Scientist: The target is adenosylmethionine decarboxylase from the Parcubacteria group.

Target sequence: MSEEEVLHVGKETLAEFSGCRRIFKTAGTYRKHAVAAAKAAGATVKNAAAFHSGIGPGFRENGRQSISHTFSRAAITIVVVLAESHIAIHTWPEFKFVAVDIFTCGEKAINKKAIEYLKKIFQPKEVKTESFRRRVRIFPD

Starting minibinder sequence: GRRKRIRRALIRQMEETLQRMFERHQRMLERFMKNGDFTEEEYEIFRARLRNMRKATSFALEEMEEIFRRR

Co-folded model of the target and the binder:
Amino acid sequence: MSEEEVLHVGKETLAEFSGCRRIFKTAGTYRKHAVAAAKAAGATVKNAAAFHSGIGPGFRENGRQSISHTFSRAAITIVVVLAESHIAIHTWPEFKFVAVDIFTCGEKAINKKAIEYLKKIFQPKEVKTESFRRRVRIFPD
Amino acid sequence: GRRKRIRRALIRQMEETLQRMFERHQRMLERFMKNGDFTEEEYEIFRARLRNMRKATSFALEEMEEIFRRR
Repeated sequence: MSEEEVLHVGKETLAEFSGCRRIFKTAGTYRKHAVAAAKAAGATVKNAAAFHSGIGPGFRENGRQSISHTFSRAAITIVVVLAESHIAIHTWPEFKFVAVDIFTCGEKAINKKAIEYLKKIFQPKEVKTESFRRRVRIFPD
Repeated sequence: GRRKRIRRALIRQMEETLQRMFERHQRMLERFMKNGDFTEEEYEIFRARLRNMRKATSFALEEMEEIFRRR
């Protein structure tokens, strides 16, 4: 019988925002909103980083402009690191789509509150969510 | 000791969660492709974005490790 130690029972919430009416172009704006969403869930923020995940301007060299090039600078990946948790947000402006993954540990965190905050920000026409319980396991060395 | 094992477990949990998100985005892109709405060039742009997302997750894991080292 192995000695498994469960550190936390965590809750993971996956959300897909479709038909978003607002998608921003700057990583700093997303970083601010991701931090606010984490605080709305009752989490303590340790760090937040936001990165442009699209292809940069090099795609345009032949004067050709595509809808993907126009939106690629607005594609953002955000990871918010919390004490025992995280929130990740990925935007796909070309599809007016935002994916959110919230993993929180502890009984006080309320992932739904983060989702409700982000709904106000992105103004989606539809939101699909799924929630899962996750165990964090510790094994002997 | 035990605190080191907890730290490793939390970092591993974050890595697993980010990997699941990456896999979901791969499946989402495959679904968009089946709709036939993009040129091959646009499709390559979306593939490059997935690679950049993977780089972003690696950076986030490094940040989490640094945060735990300060504790």

Colleague: All structures and outcomes here are computed predictions, judged at the binding interface, rather than measurements.

Scientist: What happens if the first step makes R2->K in the binder's first helix and F59->L in its second?

Colleague: Predicted binding is essentially unchanged, so the starting design remains the baseline, our best so far. Lysine keeps the positive charge but loses arginine's salt bridge to the target's E5. Leucine rests against the target's F51, as phenylalanine does.

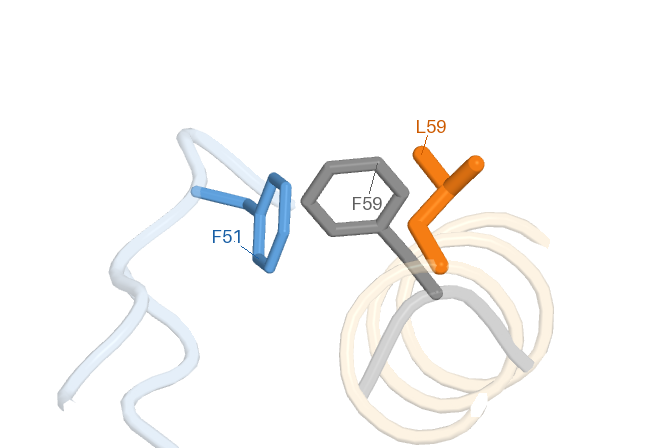
The binder's F59->L is shown beside the target's F51, with the old side chain gray, the new one orange and target residues blue. In every panel, a dashed line is a polar contact in that particular model; the description keeps to bonds found in a majority of the models.

Scientist: And E41->Y, in the second helix?

Colleague: It is about level by the score, and the baseline stays. Glutamate lies against the target's F59, while tyrosine only grazes the target's S68, so the ring seems to find little to grip.

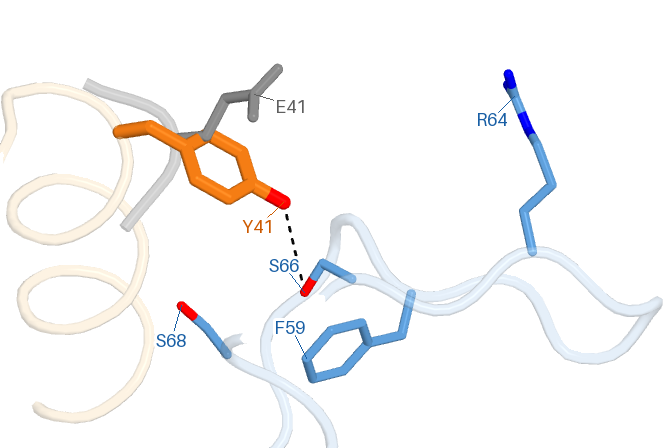
E41->Y is shown with the target's F59, R64, S66 and S68.

Scientist: What does M28->I do in the first helix?

Colleague: Predicted binding is improved, making this the new baseline. Methionine touches the target's W92 and F97, isoleucine only F97. However, the binder's L29 now reaches W92, and its R24 hydrogen-bonds to the target backbone at A15 and V100. The shorter, branched side chain may let the helix settle better.

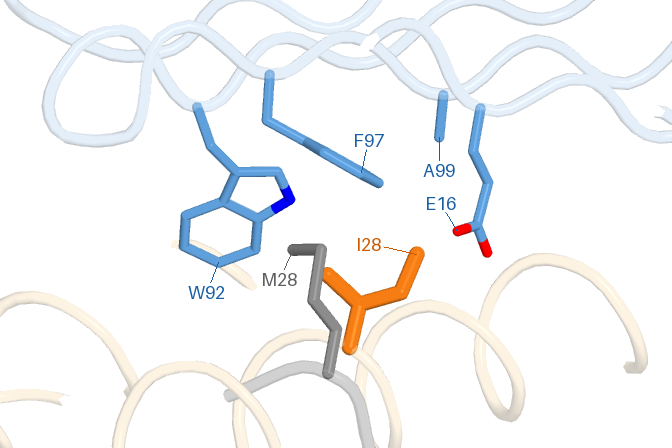
M28->I is shown with the target's E16, W92, F97 and A99.

Scientist: How about T17->S with H25->N, both in the first helix?

Colleague: The pair is superior by the score and joins the baseline. Threonine simply leans on the target's H86, whereas serine hydrogen-bonds to the target's E12, H86 and D101. Asparagine preserves histidine's contact with the target's H90 and hydrogen bond to W92. A small hydroxyl plausibly suits that polar cluster, though the mutations' effects can't be separated.

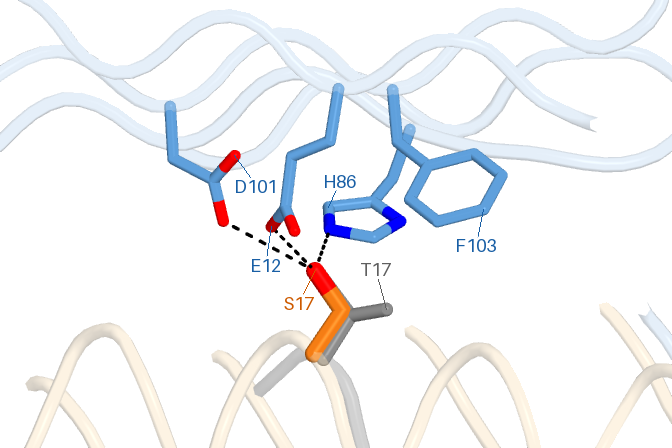
T17->S is shown with the target's E12, H86, D101 and F103.

Scientist: Suppose we combine R2->M with I28->M.

Colleague: Predicted binding is reduced, so neither is kept. Uncharged methionine at position 2 loses the salt bridge to the target's E5. Methionine at 28 touches the target's W92 as well as F97, but the earlier step already favors isoleucine there. Either mutation could contribute.

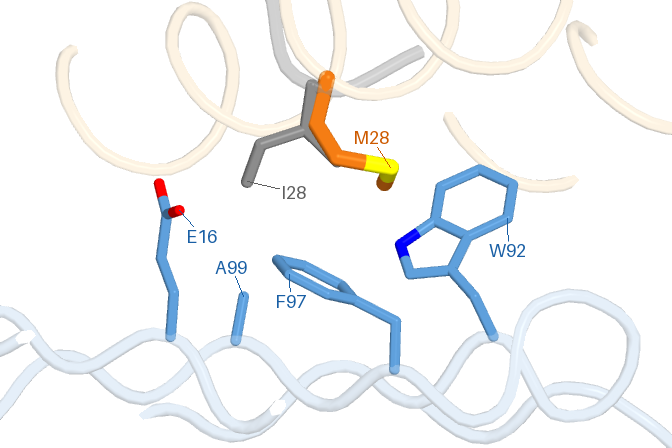
I28->M is shown with the target's E16, W92, F97 and A99.

Scientist: What about M21->R, midway along the first helix?

Colleague: That is inferior to the baseline by the score, and is dropped. Arginine forms a salt bridge with the target's D101 but gives up methionine's contacts with I89, H90 and A99. The binder's R24 and N25 also lose hydrogen bonds to the target. The charge pair apparently can't make up for methionine's fit against these strands.

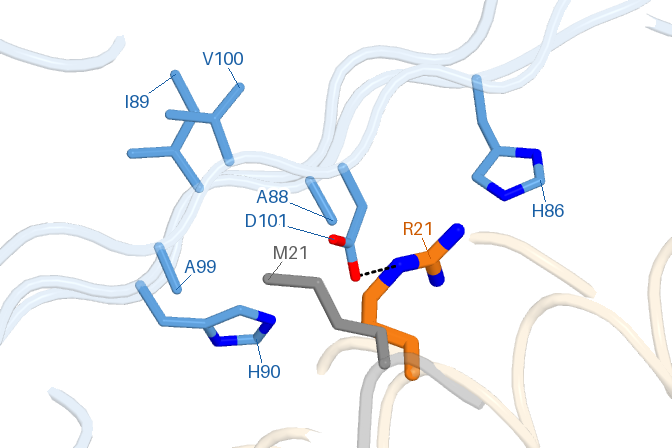
M21->R is shown with the target's A88, I89, H90, A99 and D101.

Scientist: How do A9->Q in the first helix and A56->V in the second fare?

Colleague: Together they reduce predicted binding, and both alanines stay. Glutamine adds the target's V136 to alanine's contact with I138. Valine keeps the target's F51 but trades V79 for T77. Elsewhere, the binder's I6, R12 and L18 lose contacts, so the added bulk may shift the helices.

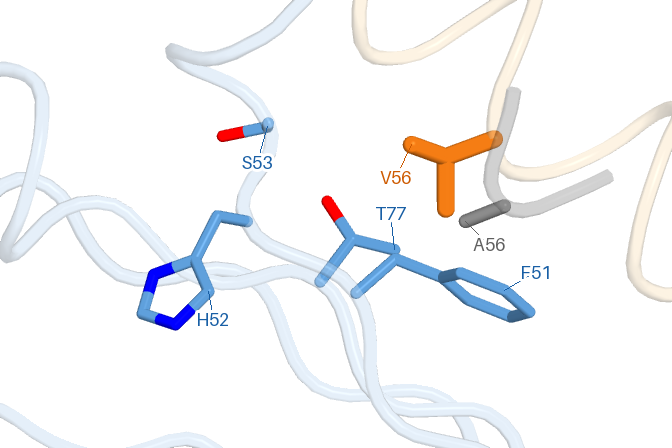
A56->V is shown with the target's F51, H52, S53 and T77, with the old binder laid onto the new pose.

Scientist: And E63->L, in the second helix?

Colleague: By the score it is inferior, so the baseline holds. Glutamate hydrogen-bonds to the target's N47 and lies against V81. Leucine cannot make that bond and only brushes the target's A49, suggesting that this spot rewards a polar tip.

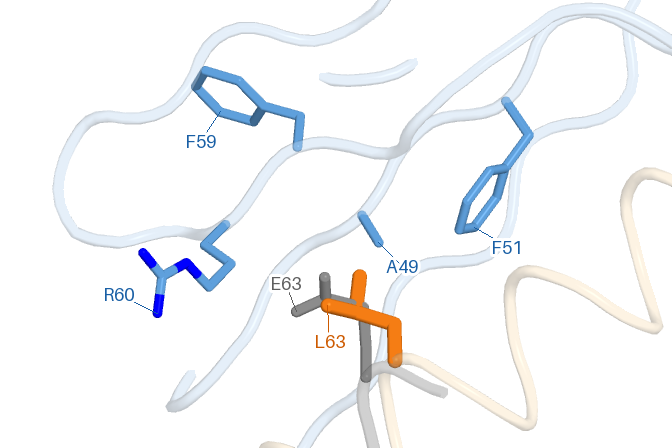
E63->L is shown with the target's A49, F51, F59 and R60, with the old binder laid onto the new pose.

Scientist: What does L50->H do in that same helix?

Colleague: Predicted binding is reduced, and leucine stays. It sits against the target's W92, whereas histidine finds no stable contact, and the binder's N25 loses its hydrogen bond to W92 too. A polar ring seems a poor substitute for a hydrophobic side chain beside this tryptophan.

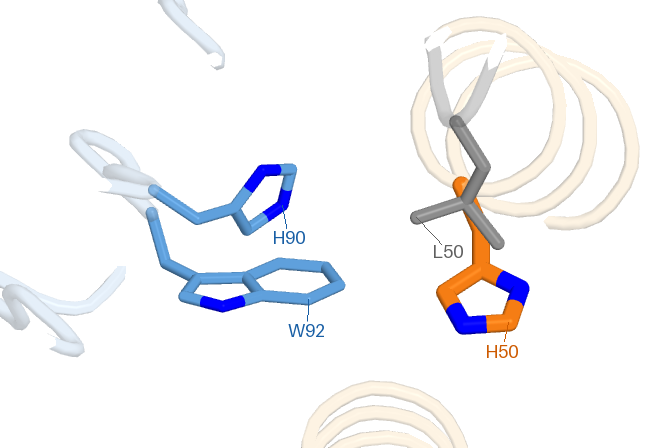
L50->H is shown with the target's H90 and W92.

Scientist: What if E63->L comes with E42->D, also in the second helix?

Colleague: This pair is inferior by the score and isn't kept. At 42, glutamate touches the target's I67, while the shorter aspartate just skims F71. Leucine again loses the hydrogen bond to the target's N47. Since E63->L is unfavorable alone, aspartate's own effect is unclear.

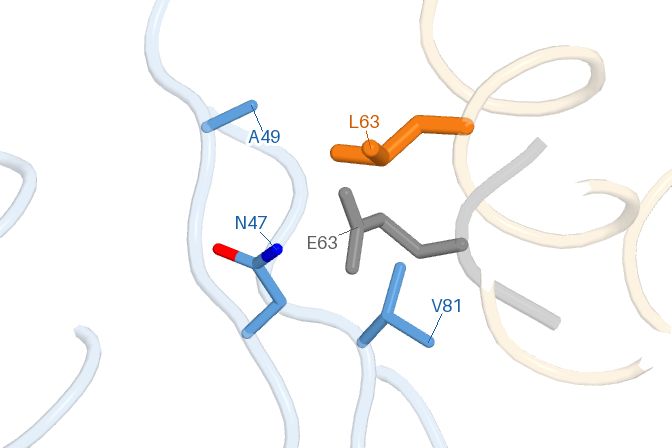
E63->L is shown with the target's N47, A49 and V81.

Scientist: Take L10->R in the first helix with I45->Y in the second.

Colleague: The baseline stands, because predicted binding is reduced. Leucine touches the target's L7 and E84, but arginine keeps only E84, without a salt bridge. Tyrosine reaches the target's G54 and F71, where isoleucine hardly meets I55. Lost hydrophobic contacts, including those of the binder's L18 and F46, may outweigh that gain.

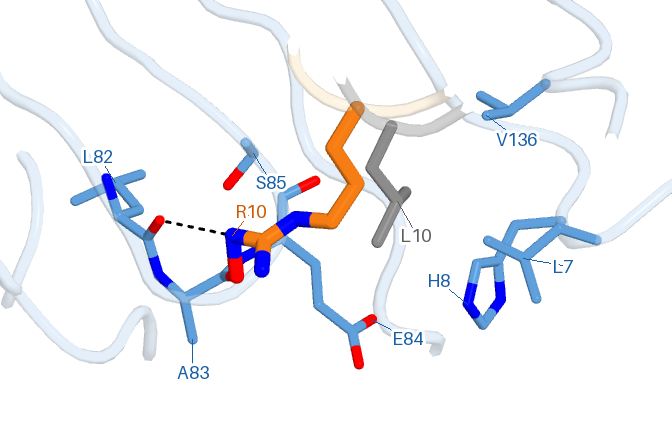
L10->R is shown with the target's L7, H8, E84 and V136.

Scientist: What comes of M14->N in the first helix plus N52->T in the second?

Colleague: Predicted binding is improved, and both enter the baseline. Methionine only rests on the target's H86. Asparagine hydrogen-bonds to it and to the E84 backbone, and touches S85 and F103. At 52, threonine gives up hydrogen bonds to the target's H52 backbone and S53, but stays against S53 and gains F51. An amide plausibly suits the polar surface around H86, though neither mutation is tested alone.

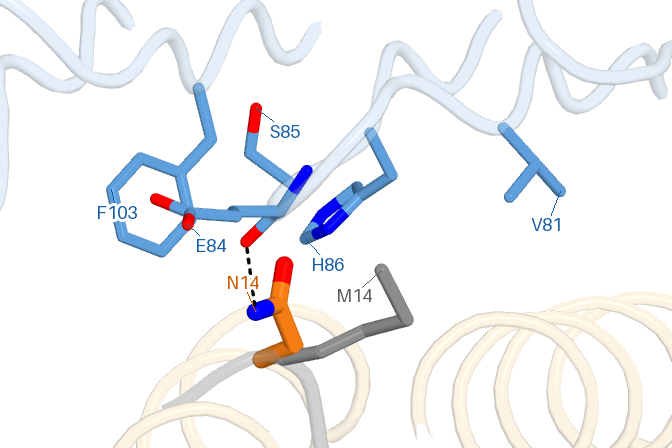
M14->N is shown with the target's E84, S85, H86 and F103.

Scientist: And M53->L, in the second helix?

Colleague: Leucine is superior by the score, so the baseline takes it on. It keeps methionine's contact with the target's H90 and exchanges W92 for T77. The binder's M21 also shifts its contacts, regaining the target's A88 and I89 while losing others. Leucine's compact shape may fit better here, though the contacts alone don't settle why.

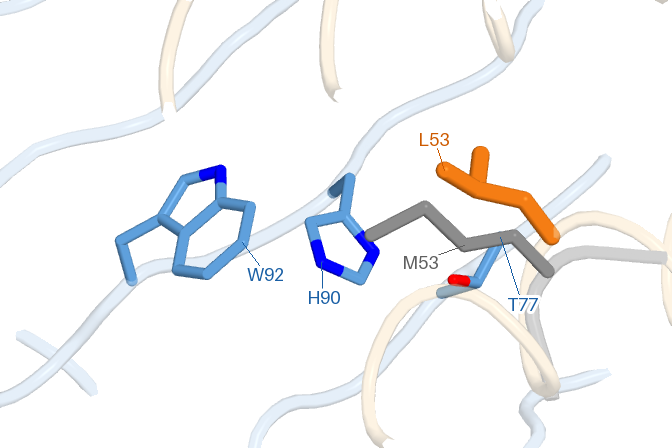
M53->L is shown with the target's T77, H90 and W92.

Scientist: What about F32->L, toward the end of the first helix?

Colleague: Predicted binding is sharply reduced, so phenylalanine stays. Its ring meets the target's W92, F95 and F97, while leucine misses F97. This aromatic cluster probably needs a broad, flat partner, and hydrophobicity alone seems insufficient.

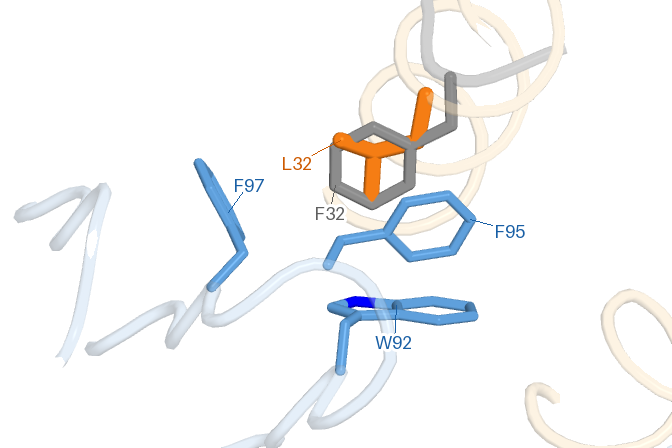
F32->L is shown with the target's W92, F95 and F97.

Scientist: How does N25->G fare in that helix?

Colleague: It is far inferior by the score, and the baseline is retained. Asparagine, like the original histidine, touches the target's H90 and hydrogen-bonds to W92. Glycine has no side chain to do either, and its flexibility may also loosen the helix.

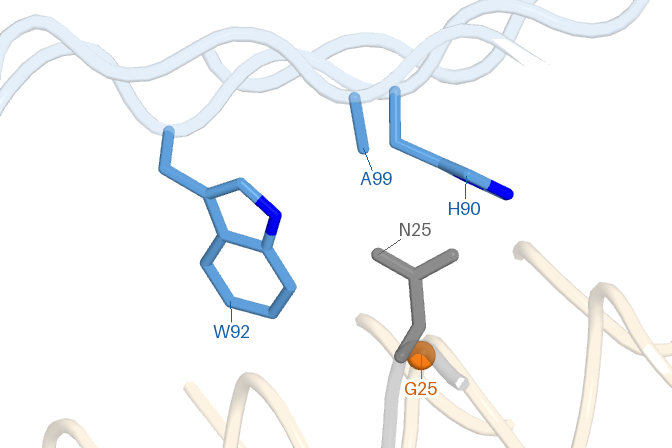
N25->G is shown with the target's H90, W92 and A99.

Scientist: And A60->I, in the second helix?

Colleague: That reduces predicted binding and is set aside. Alanine scarcely reaches the target's V79 and V81, while isoleucine presses against V79 and H86. But the binder's N14 loses the target's S85, and its M21 loses I89 and A99. The extra bulk may unseat the first helix.

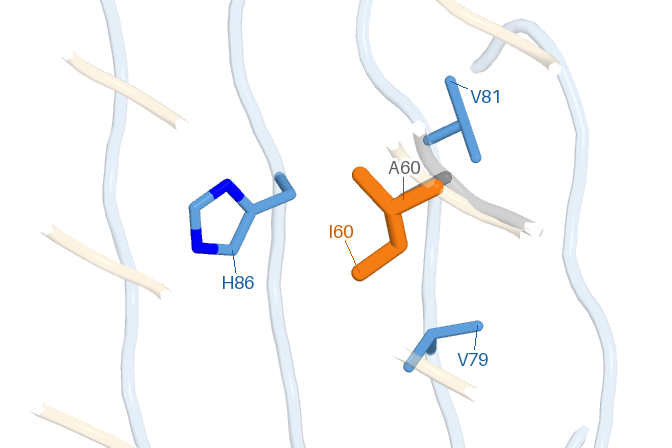
A60->I is shown with the target's V79, V81 and H86.

Scientist: What happens with R2->Y and M21->L, both in the first helix?

Colleague: The combination is inferior by the score and isn't carried forward. Tyrosine replaces the salt bridge to the target's E5 with a hydrogen bond and touches I138. Leucine keeps the target's A88 and gains D101 but, like arginine at 21, loses I89 and A99. That hints at a preference for methionine's shape, though tyrosine may contribute.

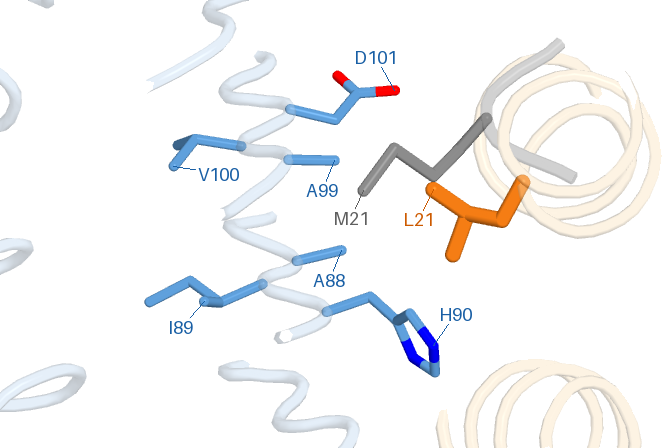
M21->L is shown with the target's A88, I89, A99 and D101.

Scientist: Which design is best overall?

Colleague: The one combining M14->N, T17->S, H25->N, M28->I, N52->T and M53->L. It is far superior to the start by the score, with a confidently predicted interface.

Final sequence: GRRKRIRRALIRQNEESLQRMFERNQRILERFMKNGDFTEEEYEIFRARLRTLRKATSFALEEMEEIFRRR

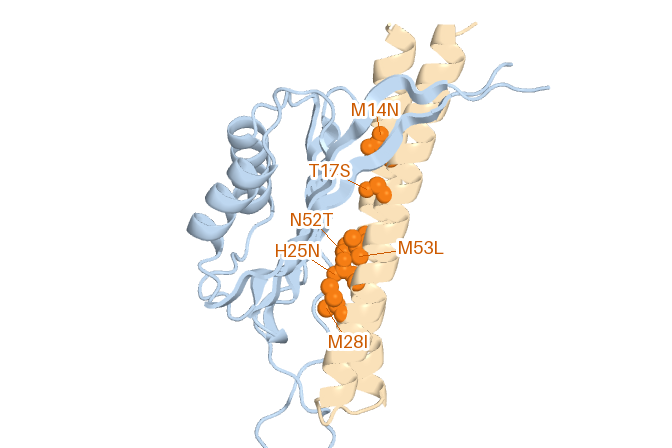
The whole final complex is shown with the target pale blue, the binder pale orange and the side chains that differ from the start as orange spheres.

Scientist: So what does this target want from a binder?

Colleague: The predictions favor hydrophobic side chains around the target's W92, F95 and F97, especially the binder's F32, supported by I28 and L50. Against the target's strands, they favor methionine at binder position 21, leucine at 53 and probably small residues at 56 and 60.

They also favor well-placed hydrogen bonds. The binder's N14 and S17, each introduced alongside another mutation, engage the polar patch around the target's H86. The binder's N25 bonds to the target's W92, and its E63 to the target's N47.

They disfavor shrinking the binder's F32, glycine at 25, arginine at 21, histidine at 50, leucine at 63 and isoleucine at 60. A new salt bridge or a larger side chain tends not to pay when its neighbors lose their hold on the target.